# A minibinder interface on a Streptomyces ANTAR domain-containing protein

The surface covered by the binder was a mostly helical face of an ANTAR domain-containing protein from Streptomyces. Methionine, alanine, valine and leucine side chains formed a nonpolar patch there, bordered by polar residues and arginine-bearing loops.

Target sequence: MTTQRHRQDPTRSAEPVADGEVAAELKRLRQENAQLHHALHSRPVIDQARGMIMAVGRCTPEQAWDVLVTVSQHSNTRLRLVAQQLVATTAGHSLPAPIRRALAHSLRIRHRP

Starting sequence of the 67-residue minibinder: SPEDRLTREQALLALAWIKEQMRKVKAGESELPEYFTEEVFRAAFALLYQLAPPELQERVRRAAEAA

Folding the sequences together gives this model.
């Protein structure tokens, strides 16, 4: 098989092409690149914090989300900042006391009979 | 206050579970979702340490120094 995909001539950029086709292809490529870049280089900080809570609390992704929201509410701290503080523990930072208290409390309740 | 930390039992259960999951991931035996990577479990150890009661923190620290 000489080619599996349609091969484009790089010098064809000068031909008239419908703007809708170009815009759609650019949108598709941007979406694919963003998804690939995100998957390969970093997780959103909230997803990282959820994973940490899932492991420590031995709970489902939905339960970890509920814990994260609860901690945000009870520590009076924005959700993204809570997540950042949780992830910062991996770099040796202490967990701020309001967040630590709220998180410990939330996890203790989950494990009570 | 004791409620500002996990109980000793909770912390020990979480530690044991995380260690076993890390072993499974390293052995290719994990049945957890793909995003439960070794990195996530290492991060979970750091968080667990922050939540652990002081006597357990001391034991973990001493064990790490002996290794």
């Amino acid at each position: 098989m000489t080619t599996q995909r349609h091969r484009q001539d790089p010098t064809r950029s000068a031909e008239p092409v419908a703007d809708g086709e170009v815009a759609a292809e650019l949108k598709r490529l941007r979406q694919e690149n963003a998804q690939l870049h995100h998957a390969l280089h970093s997780r959103p900080v909230i997803d990282q914090a959820r994973g940490m809570i899932m492991a420590v609390g031995r709970c489902t992704p939905e339960q970890a989300w509920d814990v994260l929201v609860t901690v945000s509410q009870h520590s009076n701290t924005r959700l993204r900042l809570v997540a950042q503080q949780l992830v910062a523990t991996t770099a040796g930072h202490s967990l701020p006391a309001p967040i630590r208290r709220a998180l410990a409390h939330s996890l203790r309740i989950r494990h009570r009979p | 206050s004791p409620e500002d930390r996990l109980t000793r039992e909770q912390a020990l259960l979480a530690l044991a579970w995380i260690k076993e999951q890390m072993r499974k991931v390293k052995a290719g035996e994990s049945e957890l979702p793909e995003y439960f990577t070794e990195e996530v479990f290492r991060a979970a150890f750091a968080l667990l340490y922050q939540l652990a009661p002081p006597e357990l923190q001391e034991r973990v620290r001493r064990a790490a120094e002996a290794a």

All structures and effects on binding were computed with a model, and none was measured. Each trial edited the reference, meaning the best design up to that point. Target residues are marked as such, and all other residues and positions belong to the binder.

## The first helix and the arginine-rich border

Trial 1 changed L to D at position 6 and W to Y at position 17, both in the first helix. L6 had rested against target L107, and W17 against target A55 and R58. The variant was expected to be a stronger binder and became the reference.

Y17 kept the tryptophan's partners, whereas D6 only grazed target R108. Q10 gained a hydrogen bond to target R58, while P2 and D4 lost backbone hydrogen bonds to target R108 and R100, respectively. An acid may suit this basic border, and a smaller ring may suffice at position 17, but the effects were not separated.

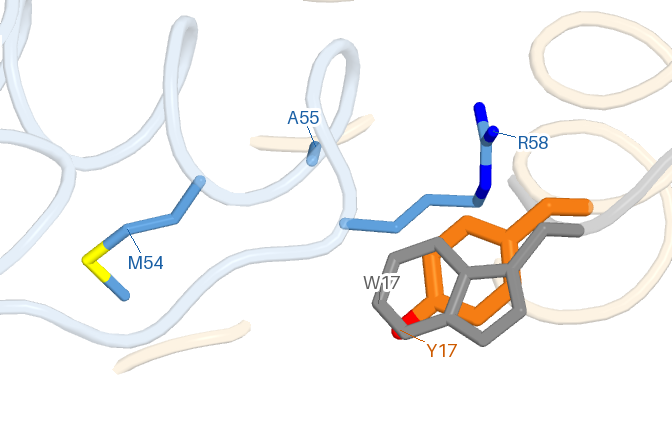
W to Y at position 17, with the old side chain in gray, the new one in orange and target M54, A55 and R58 in blue. These views use one predicted model apiece and draw its polar contacts as dashes; a bond that most other predictions lack is treated as absent in the text.

Trial 2 combined Q to W at position 10 with A to W at position 14. Q10 had hydrogen-bonded to target R58 and touched target H111, and A14 had lightly brushed target V56 and R58. The pair was predicted to be severely damaging. The model could not place the binder with confidence, so no new contacts could be read. Bulky rings one helical turn apart may have crowded this face.

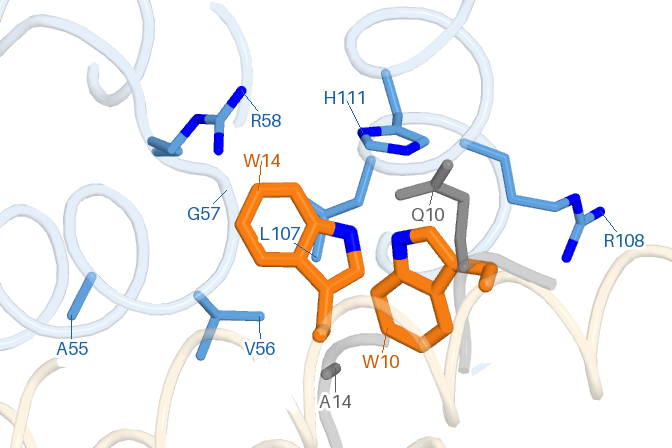
Q to W at position 10 and A to W at position 14, near target V56, R58, R108 and H111.

## The second helix and its flanks

In trial 3, the edits were T to Q at position 7 and A to F at position 44. T7 had formed a hydrogen bond to target R108, while A44, in the second helix, lay just within reach of target M52, A55 and V56. By the model, this variant was far less likely to bind. No reliable pose emerged. Phenylalanine may have been too large for the space at position 44, although the loss of the threonine could also have mattered.

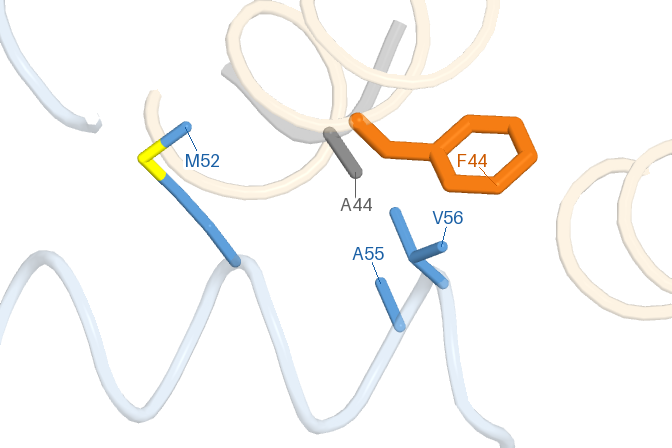
A to F at position 44, with target M52, A55 and V56.

Trial 4 changed E to V at position 34, in the loop before the second helix, and L to Y at position 51, within that helix. E34 had skimmed target L40, and L51 had sat against target L103 and A104. The modelled interaction became much weaker.

V34 made no stable contact. Y51 kept the leucine's partners, reached target I109 and hydrogen-bonded to the backbone of target A104. However, the binder shifted, and despite some gains elsewhere, Q10, I18 and F41 lost their packing against target H111, V56 and A55, respectively. Making room for tyrosine may have disturbed the wider fit.

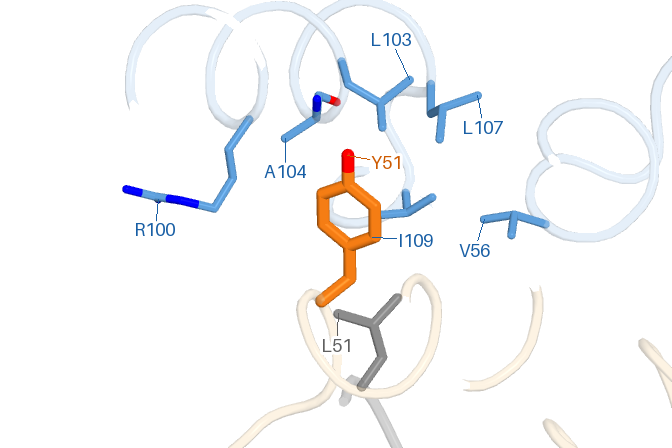
L to Y at position 51, near target L103, A104 and I109, with the reference overlaid on the variant's pose.

Trial 5 paired Y to Q at position 17 with A to E at position 44. Y17 had leaned on target A55 and R58, and A44 had faintly touched target M52, A55 and V56. These edits were expected to hurt greatly. The binder's placement was uncertain, but plausible costs included losing an aromatic surface and burying a charge against nonpolar residues.

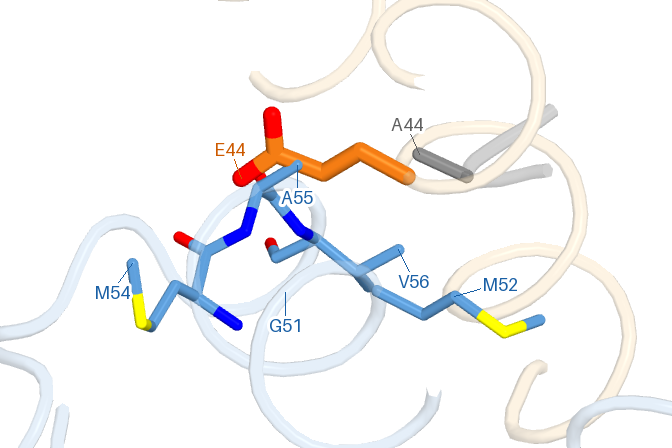
A to E at position 44, overlaid on the reference pose beside target M52, A55 and V56.

Trial 6 introduced A to Y at position 44 and A to S at position 46. A44 had bordered target M52, A55 and V56, while A46 had contacted target T89 and T90. The result was expected to be a far weaker binder. With no dependable pose, the cause remained open, though crowding by tyrosine seemed likelier than harm from the small serine.

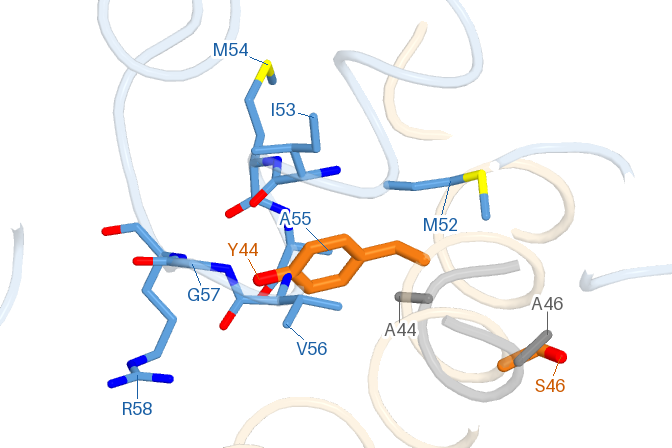
A to Y at position 44 and A to S at position 46, overlaid on the reference pose with target M52, A55 and V56.

Trial 7 made the edits E to V at position 34 and A to H at position 46. The glutamate had only grazed target L40, and the alanine had met target T89 and T90. The pair was predicted to be tolerated, with no clear gain, so the reference stayed. V34 had no steady partner, and H46 kept both target threonines. Added packing elsewhere, including L47 against target I53, brought no evident benefit. Position 46 apparently had room for a larger side chain.

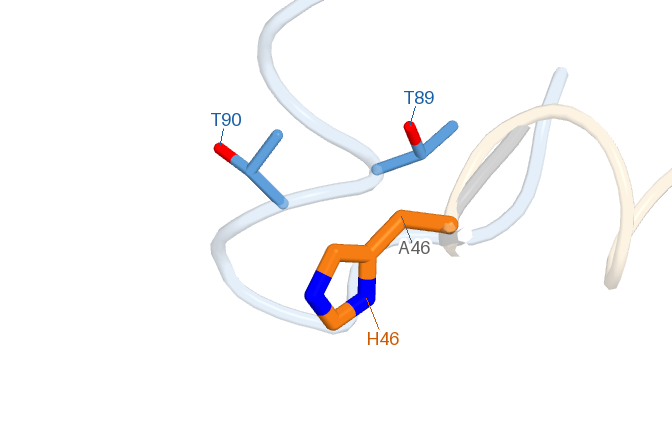
A to H at position 46, with target T89 and T90.

Trial 8 was a single edit, A to G at position 43, where the alanine had pressed against target M52. It was predicted to be advantageous and was carried forward in the new reference.

G43 only brushed target M52, T89 and T90. Elsewhere, A14, I18 and Y35 gained packing against target V56, A55 and D47, respectively, while A46 lost target T90. Glycine usually destabilizes a helix, but removing the methyl group here may have let the surrounding surfaces settle closer together.

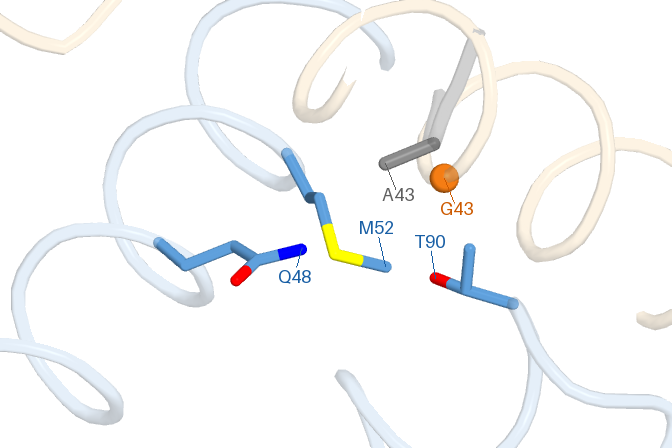
A to G at position 43, with target Q48, M52 and T90.

## The nonpolar pocket and the surrounding rim

Trial 9 shortened side chains in the second helix: E to D at position 39 and L to V at position 47. E39 had touched and hydrogen-bonded to target Q48. L47 had occupied a pocket lined by target M52, V56, L86, L95 and L103. The modelled interaction stayed about as strong, and neither edit was kept.

D39 scarcely reached target Q48, and V47 met only target V56 and T89. L48 and Q50 also lost some packing. The contacts did not explain why these losses cost so little.

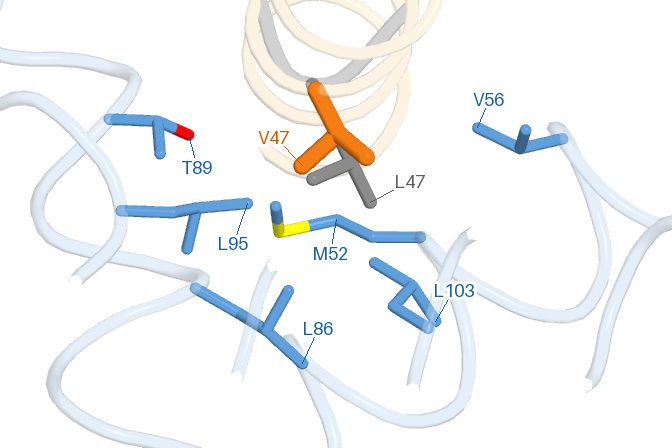
L to V at position 47, among target M52, V56, L86, T89, L95 and L103.

Trial 10 changed only Q to N at position 50. Q50 had lain against target T89, S94 and L95, with hydrogen bonds to the backbone of target H93 and L95. By the model, the variant was about as likely to bind as the reference, which was retained. N50 kept only the packing and backbone hydrogen bond with target L95, suggesting that an amide reaching this part of the loop was sufficient.

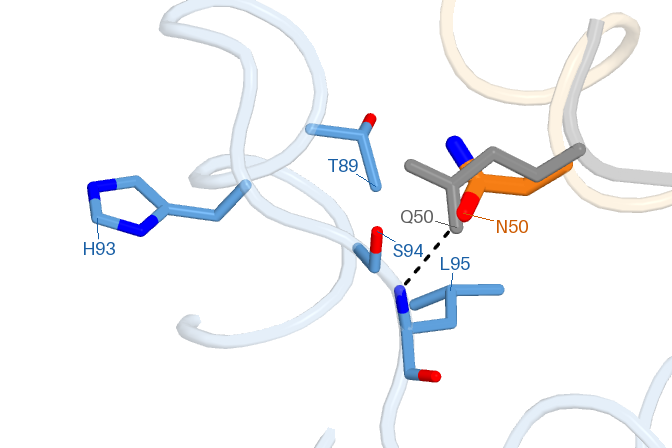
Q to N at position 50, beside target T89, H93, S94 and L95.

Trial 11 combined Y to Q at position 17 with A to F at position 44. The tyrosine had covered target A55 and R58, and the alanine had lightly touched target M52, A55 and V56. A much weaker binder was expected, and the model found no convincing pose. Bulk at position 44 was again a plausible cause, as in trials 3 and 6, although the glutamine could have contributed.

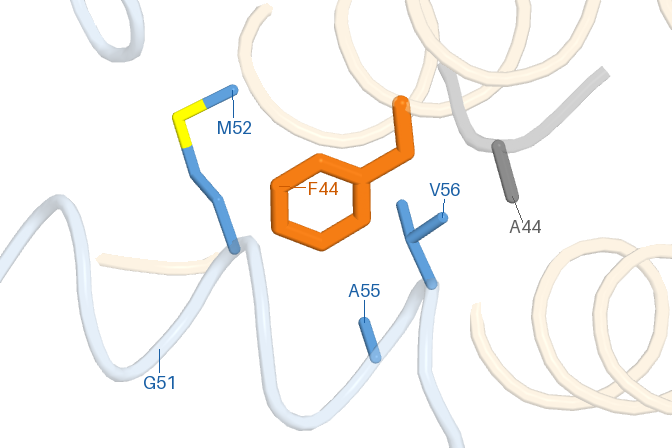
A to F at position 44, with target G51, M52, A55 and V56.

Trial 12 changed D to N at position 6 and Q to G at position 10. In this reference D6 had no persistent contact, whereas Q10 hydrogen-bonded to target R58 and H111 and rested against the latter. The edits were expected to hurt. N6 likewise had no steady partner, G10 hardly reached those target residues, and Y35 lost target D47. Missing hydrogen bonds, a more flexible helix or the loss of negative charge near the target's arginines could each have played a part.

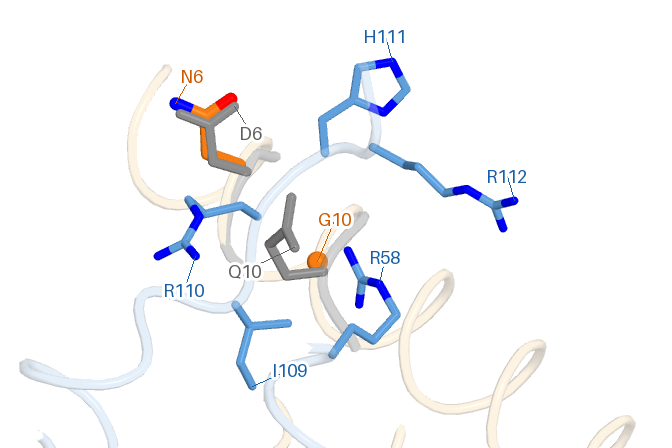
D to N at position 6 and Q to G at position 10, with target R58, R110 and H111.

Trial 13 paired Q to H at position 10 with Y to L at position 35. Q10 had engaged target R58 and H111, and the loop residue Y35 had lain across target D47, M54 and P61. Both together were predicted to be tolerated, without displacing the reference. H10 settled against target R108, L35 contacted target D47, R50 and M54, and L13 gained target R58. The new packing may have offset the lost hydrogen bonds.

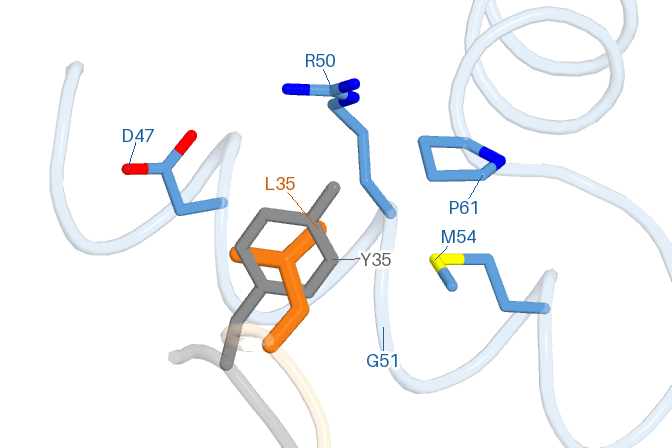
Y to L at position 35, with target D47, R50, M54 and P61.

## The helical faces around target V56 and T89

In trial 14, L to I at position 13 accompanied A to E at position 44. Both old residues had made only glancing contacts, L13 with target R58 and A44 with target M52, A55 and V56. Binding became far less likely, by the model. No trustworthy pose was obtained. As in trial 5, a carboxylate facing nonpolar residues was the suspected cause, though it was not tested alone.

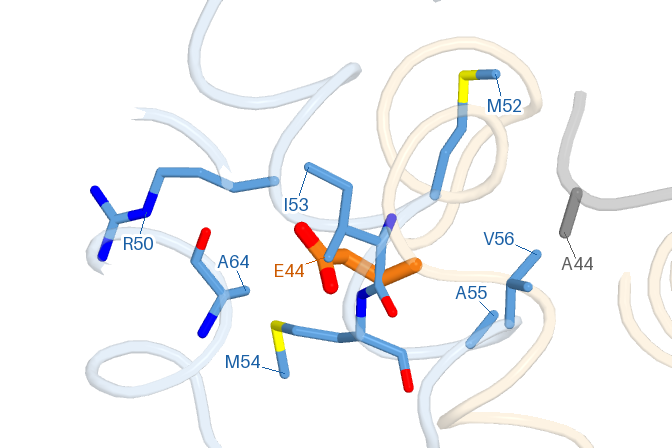
A to E at position 44, overlaid on the reference pose near target M52, M54, A55 and V56.

Trial 15 introduced Q to W at position 50 and L to Y at position 51. Q50 had touched target T89, S94 and L95 and hydrogen-bonded to the target loop's backbone, while L51 had met target L103 and A104. The modelled interaction weakened sharply.

W50 still touched target T89 and S94 but made no backbone hydrogen bonds. Y51 contacted target V56, A104 and L107 and left target L103. Losing the amide may have compounded a poor fit of the tyrosine, which was also present in trial 4.

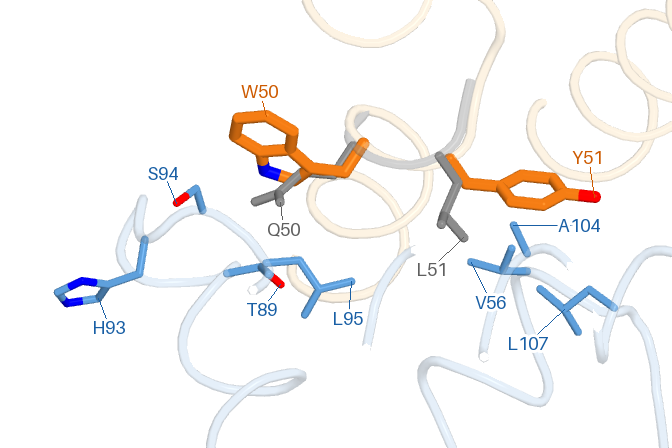
Q to W at position 50 and L to Y at position 51, with target V56, T89, S94, L95, A104 and L107.

Trial 16 changed E to S at position 39 and A to N at position 46. E39 had packed against and hydrogen-bonded to target Q48, and A46 had touched target T89. This combination was predicted to be damaging. S39 kept the hydrogen bond without the packing, N46 still met target T89, and Y35 lost target M54. Besides the reduced packing, the weaker helix-forming tendency of serine and asparagine may have mattered.

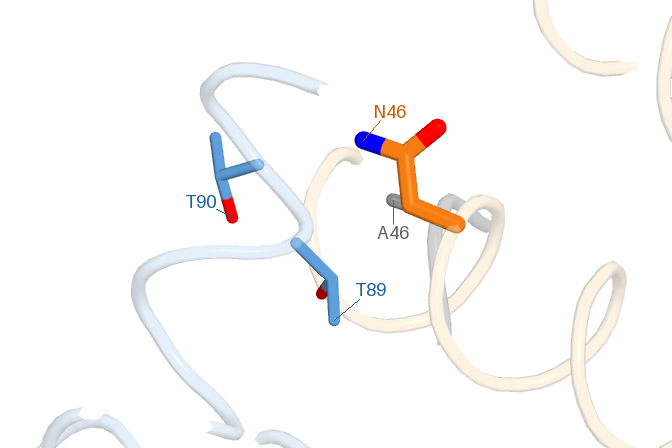
A to N at position 46, with target T89 and T90.

Trial 17 combined F to L at position 41 with L to F at position 47. F41 had rested on target A55, and L47 had sat among target M52, V56, L86, L95 and L103. The modelled interaction grew stronger, and the variant became the reference.

F47 kept the leucine's partners and extended to target I53 and L107. L41 only grazed target A55, against which F36 now packed. Q10 lost target H111, and L51 lost target L103. Fuller occupation of the pocket was a plausible explanation, but the edit at position 41 could have shared the credit.

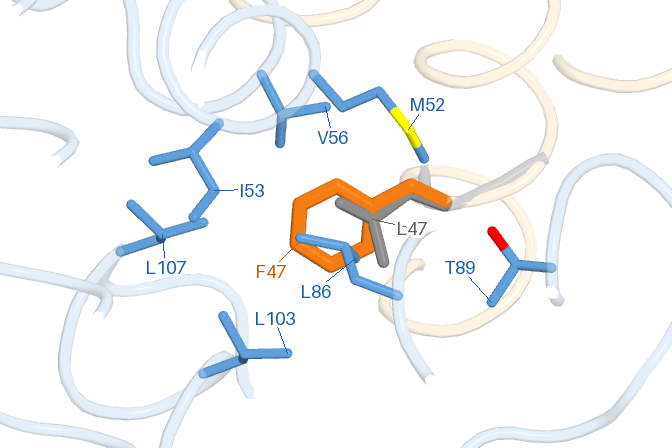
L to F at position 47, among target M52, I53, V56, L86, L103 and L107.

## The interface as a whole

The best design was that of trial 17, which was expected to be a far stronger binder than the start and had a confidently predicted interface. It carried L to D at position 6, W to Y at position 17, F to L at position 41, A to G at position 43 and L to F at position 47.

Final sequence: SPEDRDTREQALLALAYIKEQMRKVKAGESELPEYFTEEVLRGAFAFLYQLAPPELQERVRRAAEAA

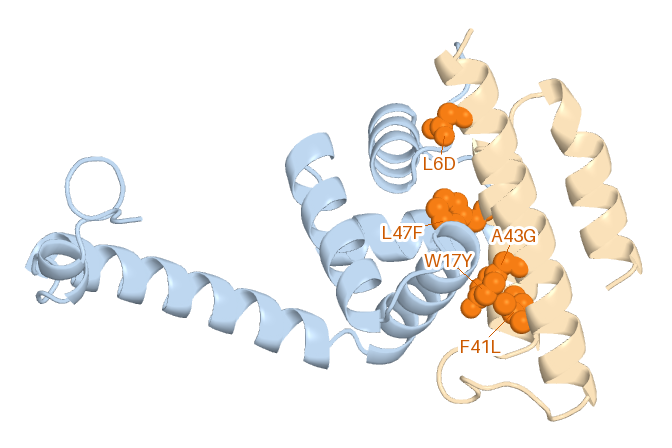
The final complex, with the target in pale blue, the binder in pale orange and side chains that differ from the start as orange spheres.

The predictions favored a nonpolar center, with F47, introduced alongside L41, filling the pocket around target M52, V56, L86 and L103. A14, Y17, I18, Y35, F36, V40 and L48 covered the target helix from G51 to V56. Small residues were preferred where the helices approached each other, namely glycine at position 43 and alanine at position 44. At the rim, the model favored an amide at position 50 that could hydrogen-bond to the backbone of target L95, glutamine or histidine at position 10, and leucine at position 51.

The predictions argued most consistently against aromatic residues or glutamate at position 44, despite the alanine's faint contacts. They also disfavored variants with tyrosine at position 51, glutamine at position 17, tryptophan at positions 10, 14 or 50, glycine at position 10, or serine at position 39 with asparagine at position 46. Each of these appeared only alongside another edit, so the warnings were firmest where they recurred with different partners.